# Antibody substitutions against a HicB family protein

The target is a HicB family protein from the Parcubacteria group: MNQGITGRILEYVAVFEQEHDGGFSVVIPALPGCISEGDTFEEAQENIQEAAELYLSVMKERRNLIPKQSRFVVAAVGVKV

The starting antibody Fv, numbered sequentially along each chain: VH: QVQLVQSGAEVKKPGSSVKVSCKASGGTSKLRRISWVRQAPGQGLEWMGSILTGLGITNYAQKFQGRVTITADESTSTAYMELSSLRSEDTAVYYCARMLNFALDHWGQGTLVTVSS VL: DIQMTQSPSSVSASVGDRVTITCRASQGISKALNWYQQKPGKAPKLLIYAASKLQSGVPSRFSGSGSGTDFTLTISSLQPEDFATYYCQQPFNPITFGQGTKVEIK

All structures here are computer models, and their effects on binding are predicted rather than measured.

## Variant 1

Light-chain alanine 32, which rests against Leu54 on a target helix, changes to leucine. Predicted binding is weaker, and the starting design stays. The model finds no reliable placement for the antibody, perhaps because leucine is too bulky for this space.

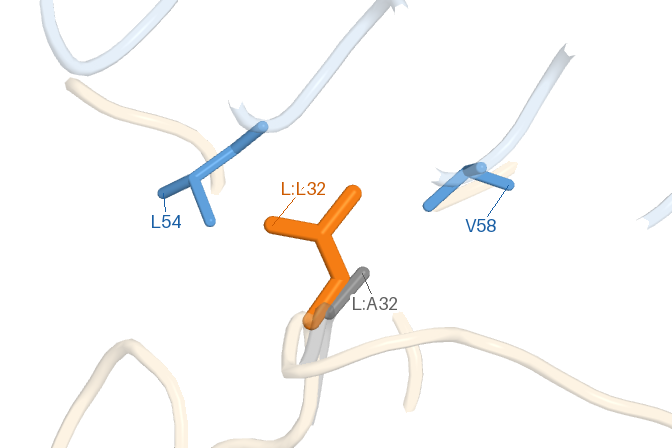
Light-chain alanine 32 (gray) to leucine (orange), with target Leu54 and Val58 (blue). These views use one predicted model apiece and draw its polar contacts as dashes; some don't hold up in repeat predictions, and the text doesn't count them.

## Variant 2

Heavy-chain serine 29, in CDR-H1, has no consistent target contact and becomes arginine. The variant outperforms the starting design in silico and is carried forward. Arginine makes no lasting contact either, so contacts do not explain the gain, though positive charge may suit the acidic surface facing this loop.

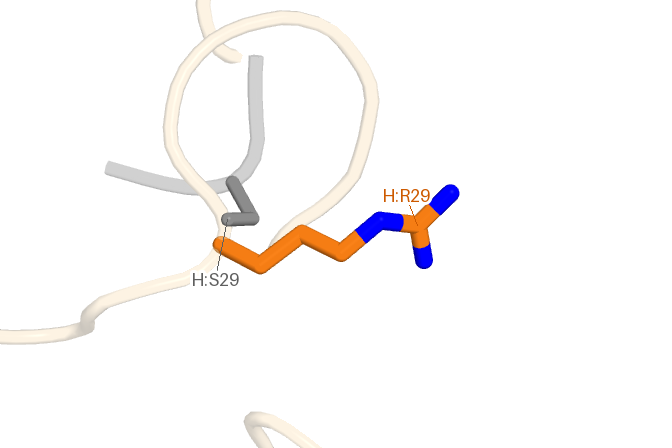
Heavy-chain serine 29 to arginine, with no target residue close enough to draw.

## Variant 3

Two substitutions come together: heavy-chain threonine 53 to serine, at a position without regular target contact, and light-chain alanine 32 to leucine, against target Leu54. By the model, this variant is far less likely to bind than the best design so far, and it is dropped. Again no dependable arrangement emerges. Leucine is suspect, having been unfavorable alone, but serine may contribute.

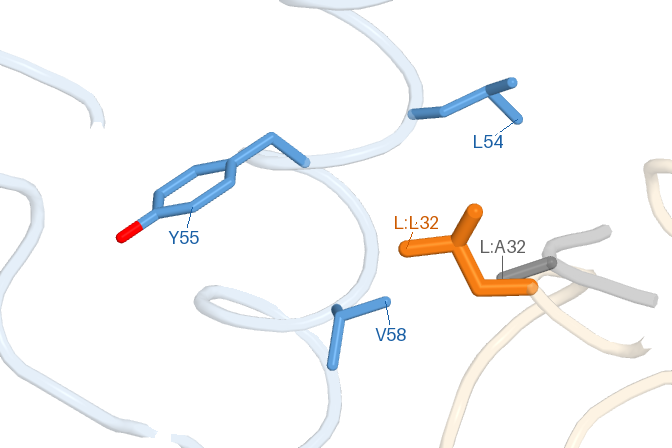
Light-chain alanine 32 to leucine, with target Leu54, Tyr55 and Val58.

## Variant 4

Heavy-chain leucine 100, in CDR-H3, lies against Ile35 and Glu37 of a target strand and changes to isoleucine. Predicted binding is much stronger, making this the best design so far.

Isoleucine sits against target Ser36. Elsewhere, heavy-chain Arg29 gains a salt bridge to target Asp21, and light-chain Phe92 reaches target Met59. Branching closer to the backbone may reshape the loop and seat the whole antibody better.

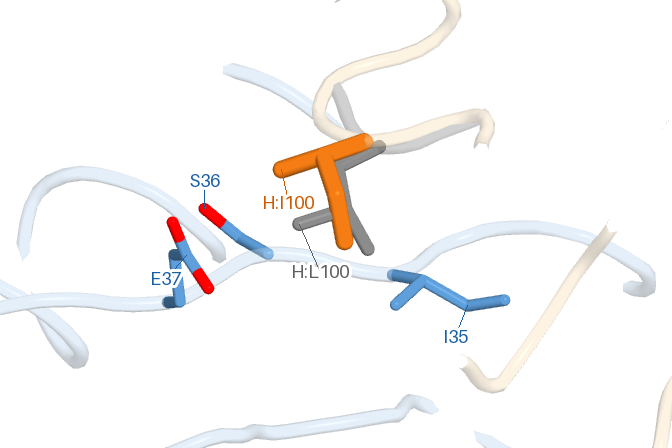
Heavy-chain leucine 100 to isoleucine, with target Ile35, Ser36 and Glu37.

## Variant 5

The substitutions are heavy-chain arginine 29 to proline and leucine 52 to isoleucine. Arg29 now lies against target Glu19 and forms salt bridges with Asp21, Glu37 and Asp39, while Leu52 grazes target Gly33 and Ile35. The pair is predicted to be harmful and is set aside.

Proline loses those contacts, and isoleucine only brushes the target. Heavy-chain Arg32 gains a salt bridge to target Glu19, but light-chain Phe92 leaves target Met59. Losing Arg29's charge is the likeliest cause, although neither substitution is isolated.

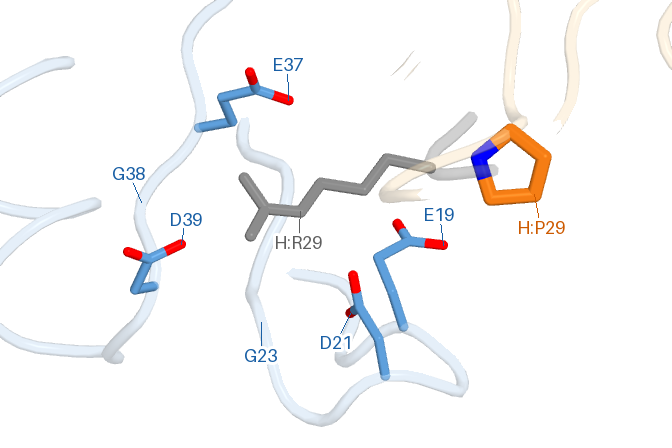
Heavy-chain arginine 29 to proline, with target Glu19, Asp21, Glu37 and Asp39.

## Variant 6

Light-chain phenylalanine 92, nestled against target Tyr55, Val58 and Met59, becomes tyrosine. The variant underperforms by a wide margin in silico, so phenylalanine stays. Tyrosine keeps the first two contacts but loses Met59, and heavy-chain Arg33 leaves target Ile35. The added hydroxyl probably fits poorly on this hydrophobic patch, where it finds no hydrogen-bond partner.

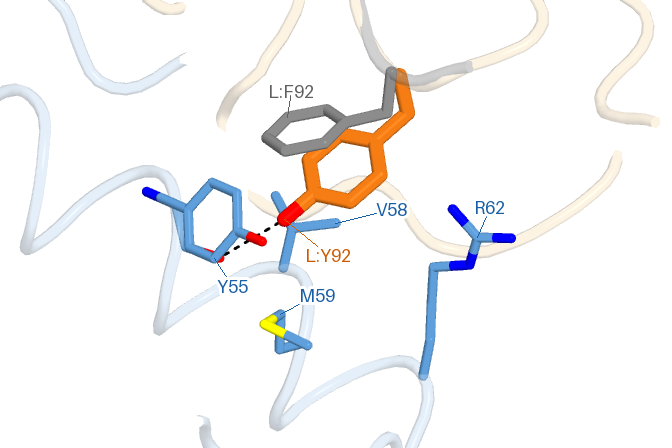
Light-chain phenylalanine 92 to tyrosine, with target Tyr55, Val58, Met59 and Arg62.

## Variant 7

Heavy-chain arginine 32 changes to glutamate. The arginine forms a salt bridge with target Glu17, hydrogen-bonds to Ser25 and lies across Val27 and Ile35. Predicted binding weakens, and arginine is retained. Glutamate merely skims target Ile35. Reversing the charge removes an attraction and probably adds repulsion from the acidic strand.

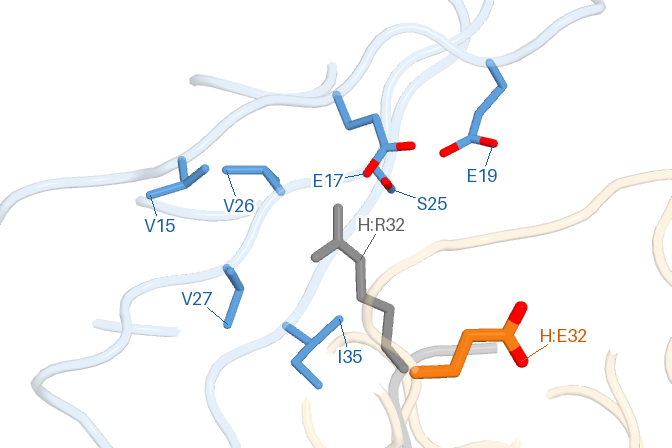
Heavy-chain arginine 32 to glutamate, with target Glu17, Ser25, Val27 and Ile35.

## Variant 8

This variant combines heavy-chain arginine 33 to methionine with leucine 52 to glutamine. Arg33 rests on target Ile35, and Leu52 lightly contacts target Gly33 and Ile35. Together they are predicted to be helpful, and both are carried forward.

Both new side chains lie against Ile35, and glutamine hydrogen-bonds to the backbone of Gly33. Methionine may be a better neighbor for a hydrophobic residue, while the amide satisfies an exposed backbone group. Their separate contributions are unknown.

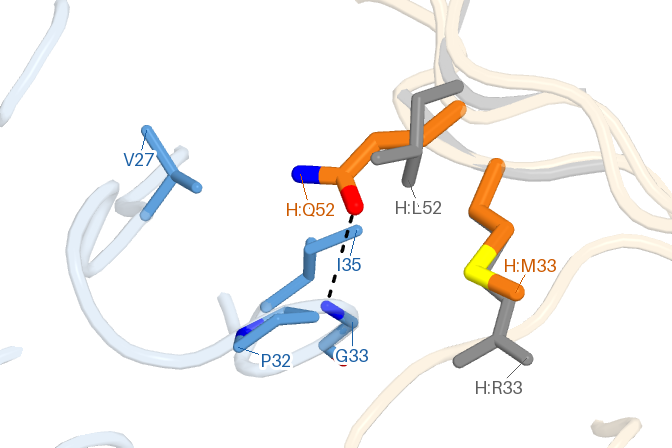
Heavy-chain arginine 33 to methionine and leucine 52 to glutamine, with target Val27, Pro32, Gly33 and Ile35.

## Variant 9

Light-chain alanine 32, against target Leu54, becomes glycine. The substitution is predicted to be harmless but brings no clear gain, so alanine stays. Glycine hardly reaches Leu54, while light-chain Phe92 picks up that contact and may compensate. Shrinking this residue appears easier than enlarging it.

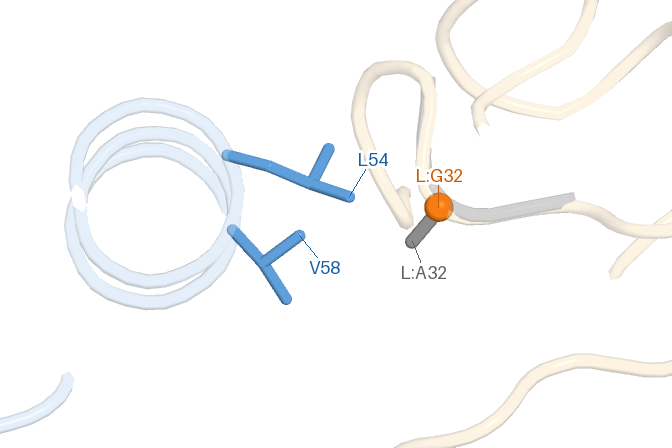
Light-chain alanine 32 to glycine, with target Leu54 and Val58.

## Variant 10

Heavy-chain arginine 29 to proline is paired with light-chain serine 30 to aspartate. Arg29 engages the target's acidic cluster. Ser30 contacts target Ser57 and Val58, hydrogen-bonding to Ser57 and, through backbone, to Glu61. The model rates this variant less likely to bind, and neither substitution is kept.

Proline again forfeits the salt bridges, and heavy-chain Lys30 loses its backbone hydrogen bond to target Glu19. Aspartate preserves serine's contacts but puts negative charge near target Glu61. Either substitution could account for the decline.

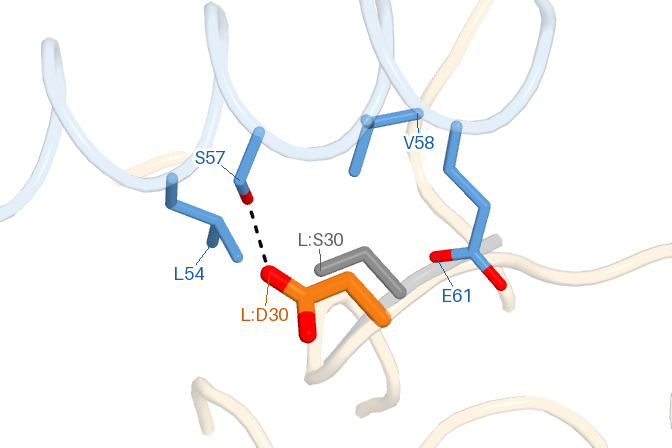
Light-chain serine 30 to aspartate, with target Leu54, Ser57, Val58 and Glu61.

## Variant 11

Heavy-chain threonine 28, which has no persistent target contact, changes to asparagine. Predicted binding is about the same, and threonine remains. Asparagine meets target Glu19, but heavy-chain Arg29 loses its salt bridge to target Asp21, so the changes may cancel.

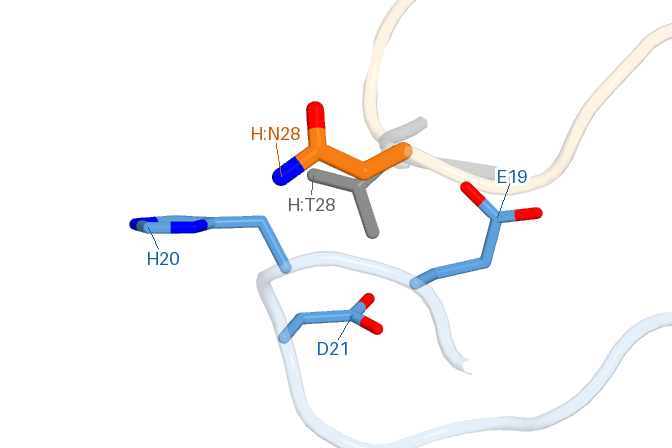
Heavy-chain threonine 28 to asparagine, with target Glu19, His20 and Asp21.

## Variant 12

The substitutions are heavy-chain arginine 32 to leucine and glutamine 52 to leucine. Arg32 interacts with target Glu17 and Ser25, Gln52 hydrogen-bonds to the target's Gly33 backbone, and both touch Ile35. The variant underperforms the best design so far in silico and is discarded.

The leucines contact only Ile35, and faintly so at position 32. Losing the polar interactions probably explains the result, though the cost cannot be divided between the positions.

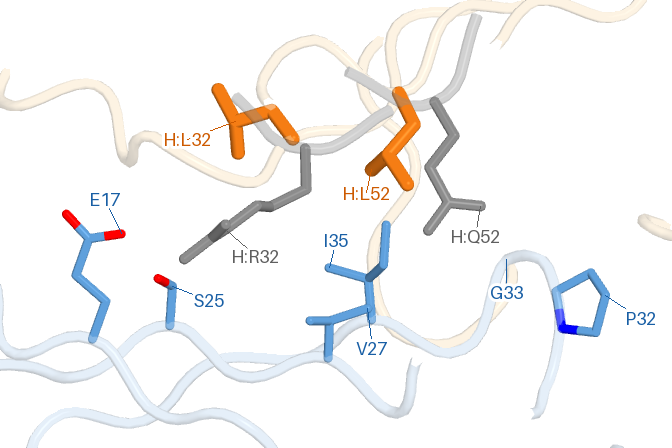
Heavy-chain arginine 32 and glutamine 52 to leucine, with target Glu17, Ser25, Gly33 and Ile35.

## Variant 13

Heavy-chain phenylalanine 102 becomes tyrosine. Its ring sits between target Gly33 and Cys34 and the helix residues Ala51, Leu54 and Tyr55. Predicted binding changes little, so phenylalanine is kept.

Tyrosine retains these contacts and adds hydrogen bonds to the target backbone at Pro32 and Cys34. Unlike at light-chain position 92, the hydroxyl finds partners, although they may only repay the cost of removing it from water.

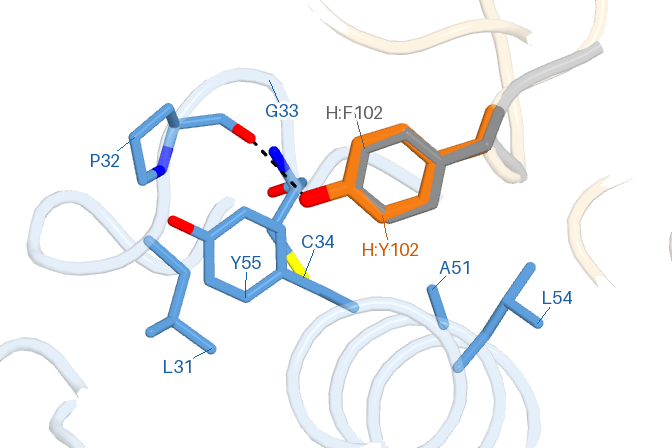
Heavy-chain phenylalanine 102 to tyrosine, with target Pro32, Gly33, Cys34, Ala51, Leu54 and Tyr55.

## Variant 14

Light-chain isoleucine 29 changes to leucine and alanine 32 to valine. Ile29 grazes target Val58 and Glu61, while Ala32 meets target Leu54. This combination is predicted to be harmful and is not adopted.

Leucine's contacts stay faint, and valine reaches both Leu54 and Val58. However, heavy-chain Phe102 loses target Leu54, and light-chain Ile2 loses target Arg62. Crowding at position 32 would fit variant 1, but valine is not tested alone.

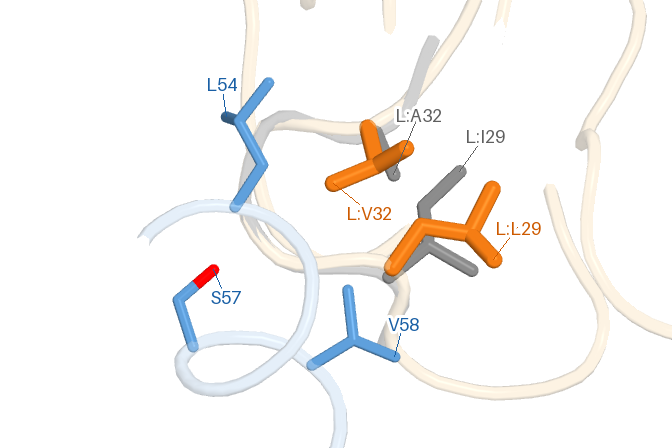
Light-chain isoleucine 29 to leucine and alanine 32 to valine, with target Leu54, Ser57 and Val58.

## Variant 15

Heavy-chain methionine 99, in marginal contact with target Ile35, becomes lysine. By the model, binding is about equally likely, and methionine stays. Lysine is similarly peripheral and forms no salt bridge with the target, while heavy-chain Gln52 loses its hydrogen bond to target Gly33. Added positive charge evidently does not help everywhere.

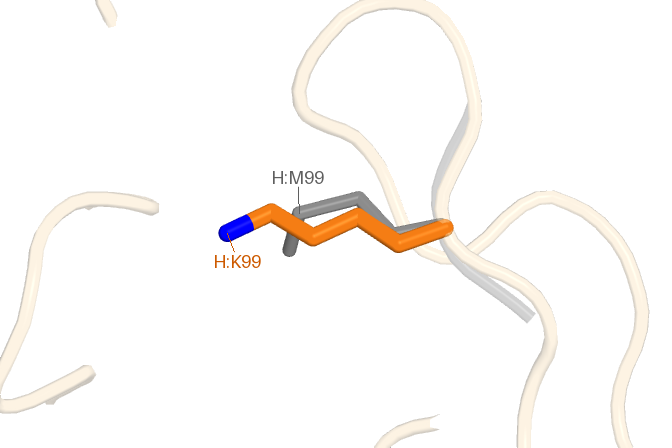
Heavy-chain methionine 99 to lysine, with no target residue near enough to show.

## The resulting design

Variant 8 is the best overall, with a confidently modelled interface and much stronger predicted binding than the start. It carries heavy-chain Arg29, Met33, Gln52 and Ile100, with the light chain unchanged.

Its sequence is: VH: QVQLVQSGAEVKKPGSSVKVSCKASGGTRKLRMISWVRQAPGQGLEWMGSIQTGLGITNYAQKFQGRVTITADESTSTAYMELSSLRSEDTAVYYCARMINFALDHWGQGTLVTVSS VL: DIQMTQSPSSVSASVGDRVTITCRASQGISKALNWYQQKPGKAPKLLIYAASKLQSGVPSRFSGSGSGTDFTLTISSLQPEDFATYYCQQPFNPITFGQGTKVEIK

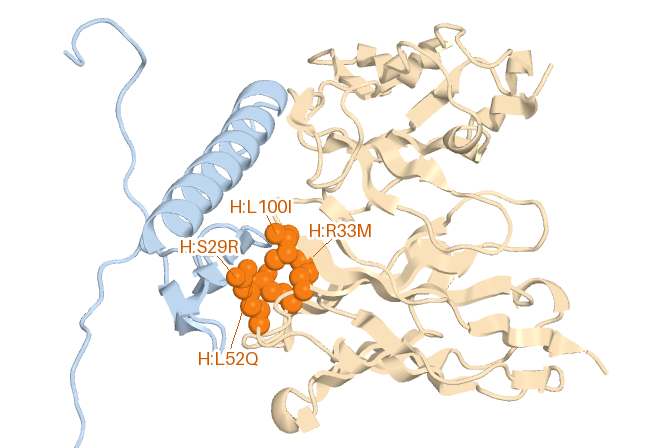
The final complex, with the target pale blue, the antibody pale orange and the substituted side chains as orange spheres.

## What this target wants

The predictions favor positive side chains facing the target's acidic strands and loops: heavy-chain Arg29 toward Asp21, Glu37 and Asp39, and Arg32 toward Glu17. Heavy-chain Lys30 and Arg98 and light-chain Lys53 also form salt bridges, but were never varied.

Around target Gly33 to Ser36, the model favors heavy-chain Ile100 and the pairing of Met33 with Gln52, alongside the unchanged hydrogen bonds of Asn101. The target helix suits an aromatic ring at heavy-chain 102, phenylalanine at light-chain 92 and a small residue at light-chain 32.

The predictions argue against bulk at light-chain 32, tyrosine at light-chain 92 and glutamate at heavy-chain 32. Proline at heavy-chain 29, leucine at heavy-chain 32 and aspartate at light-chain 30 also look unfavorable, though that evidence comes only from paired substitutions.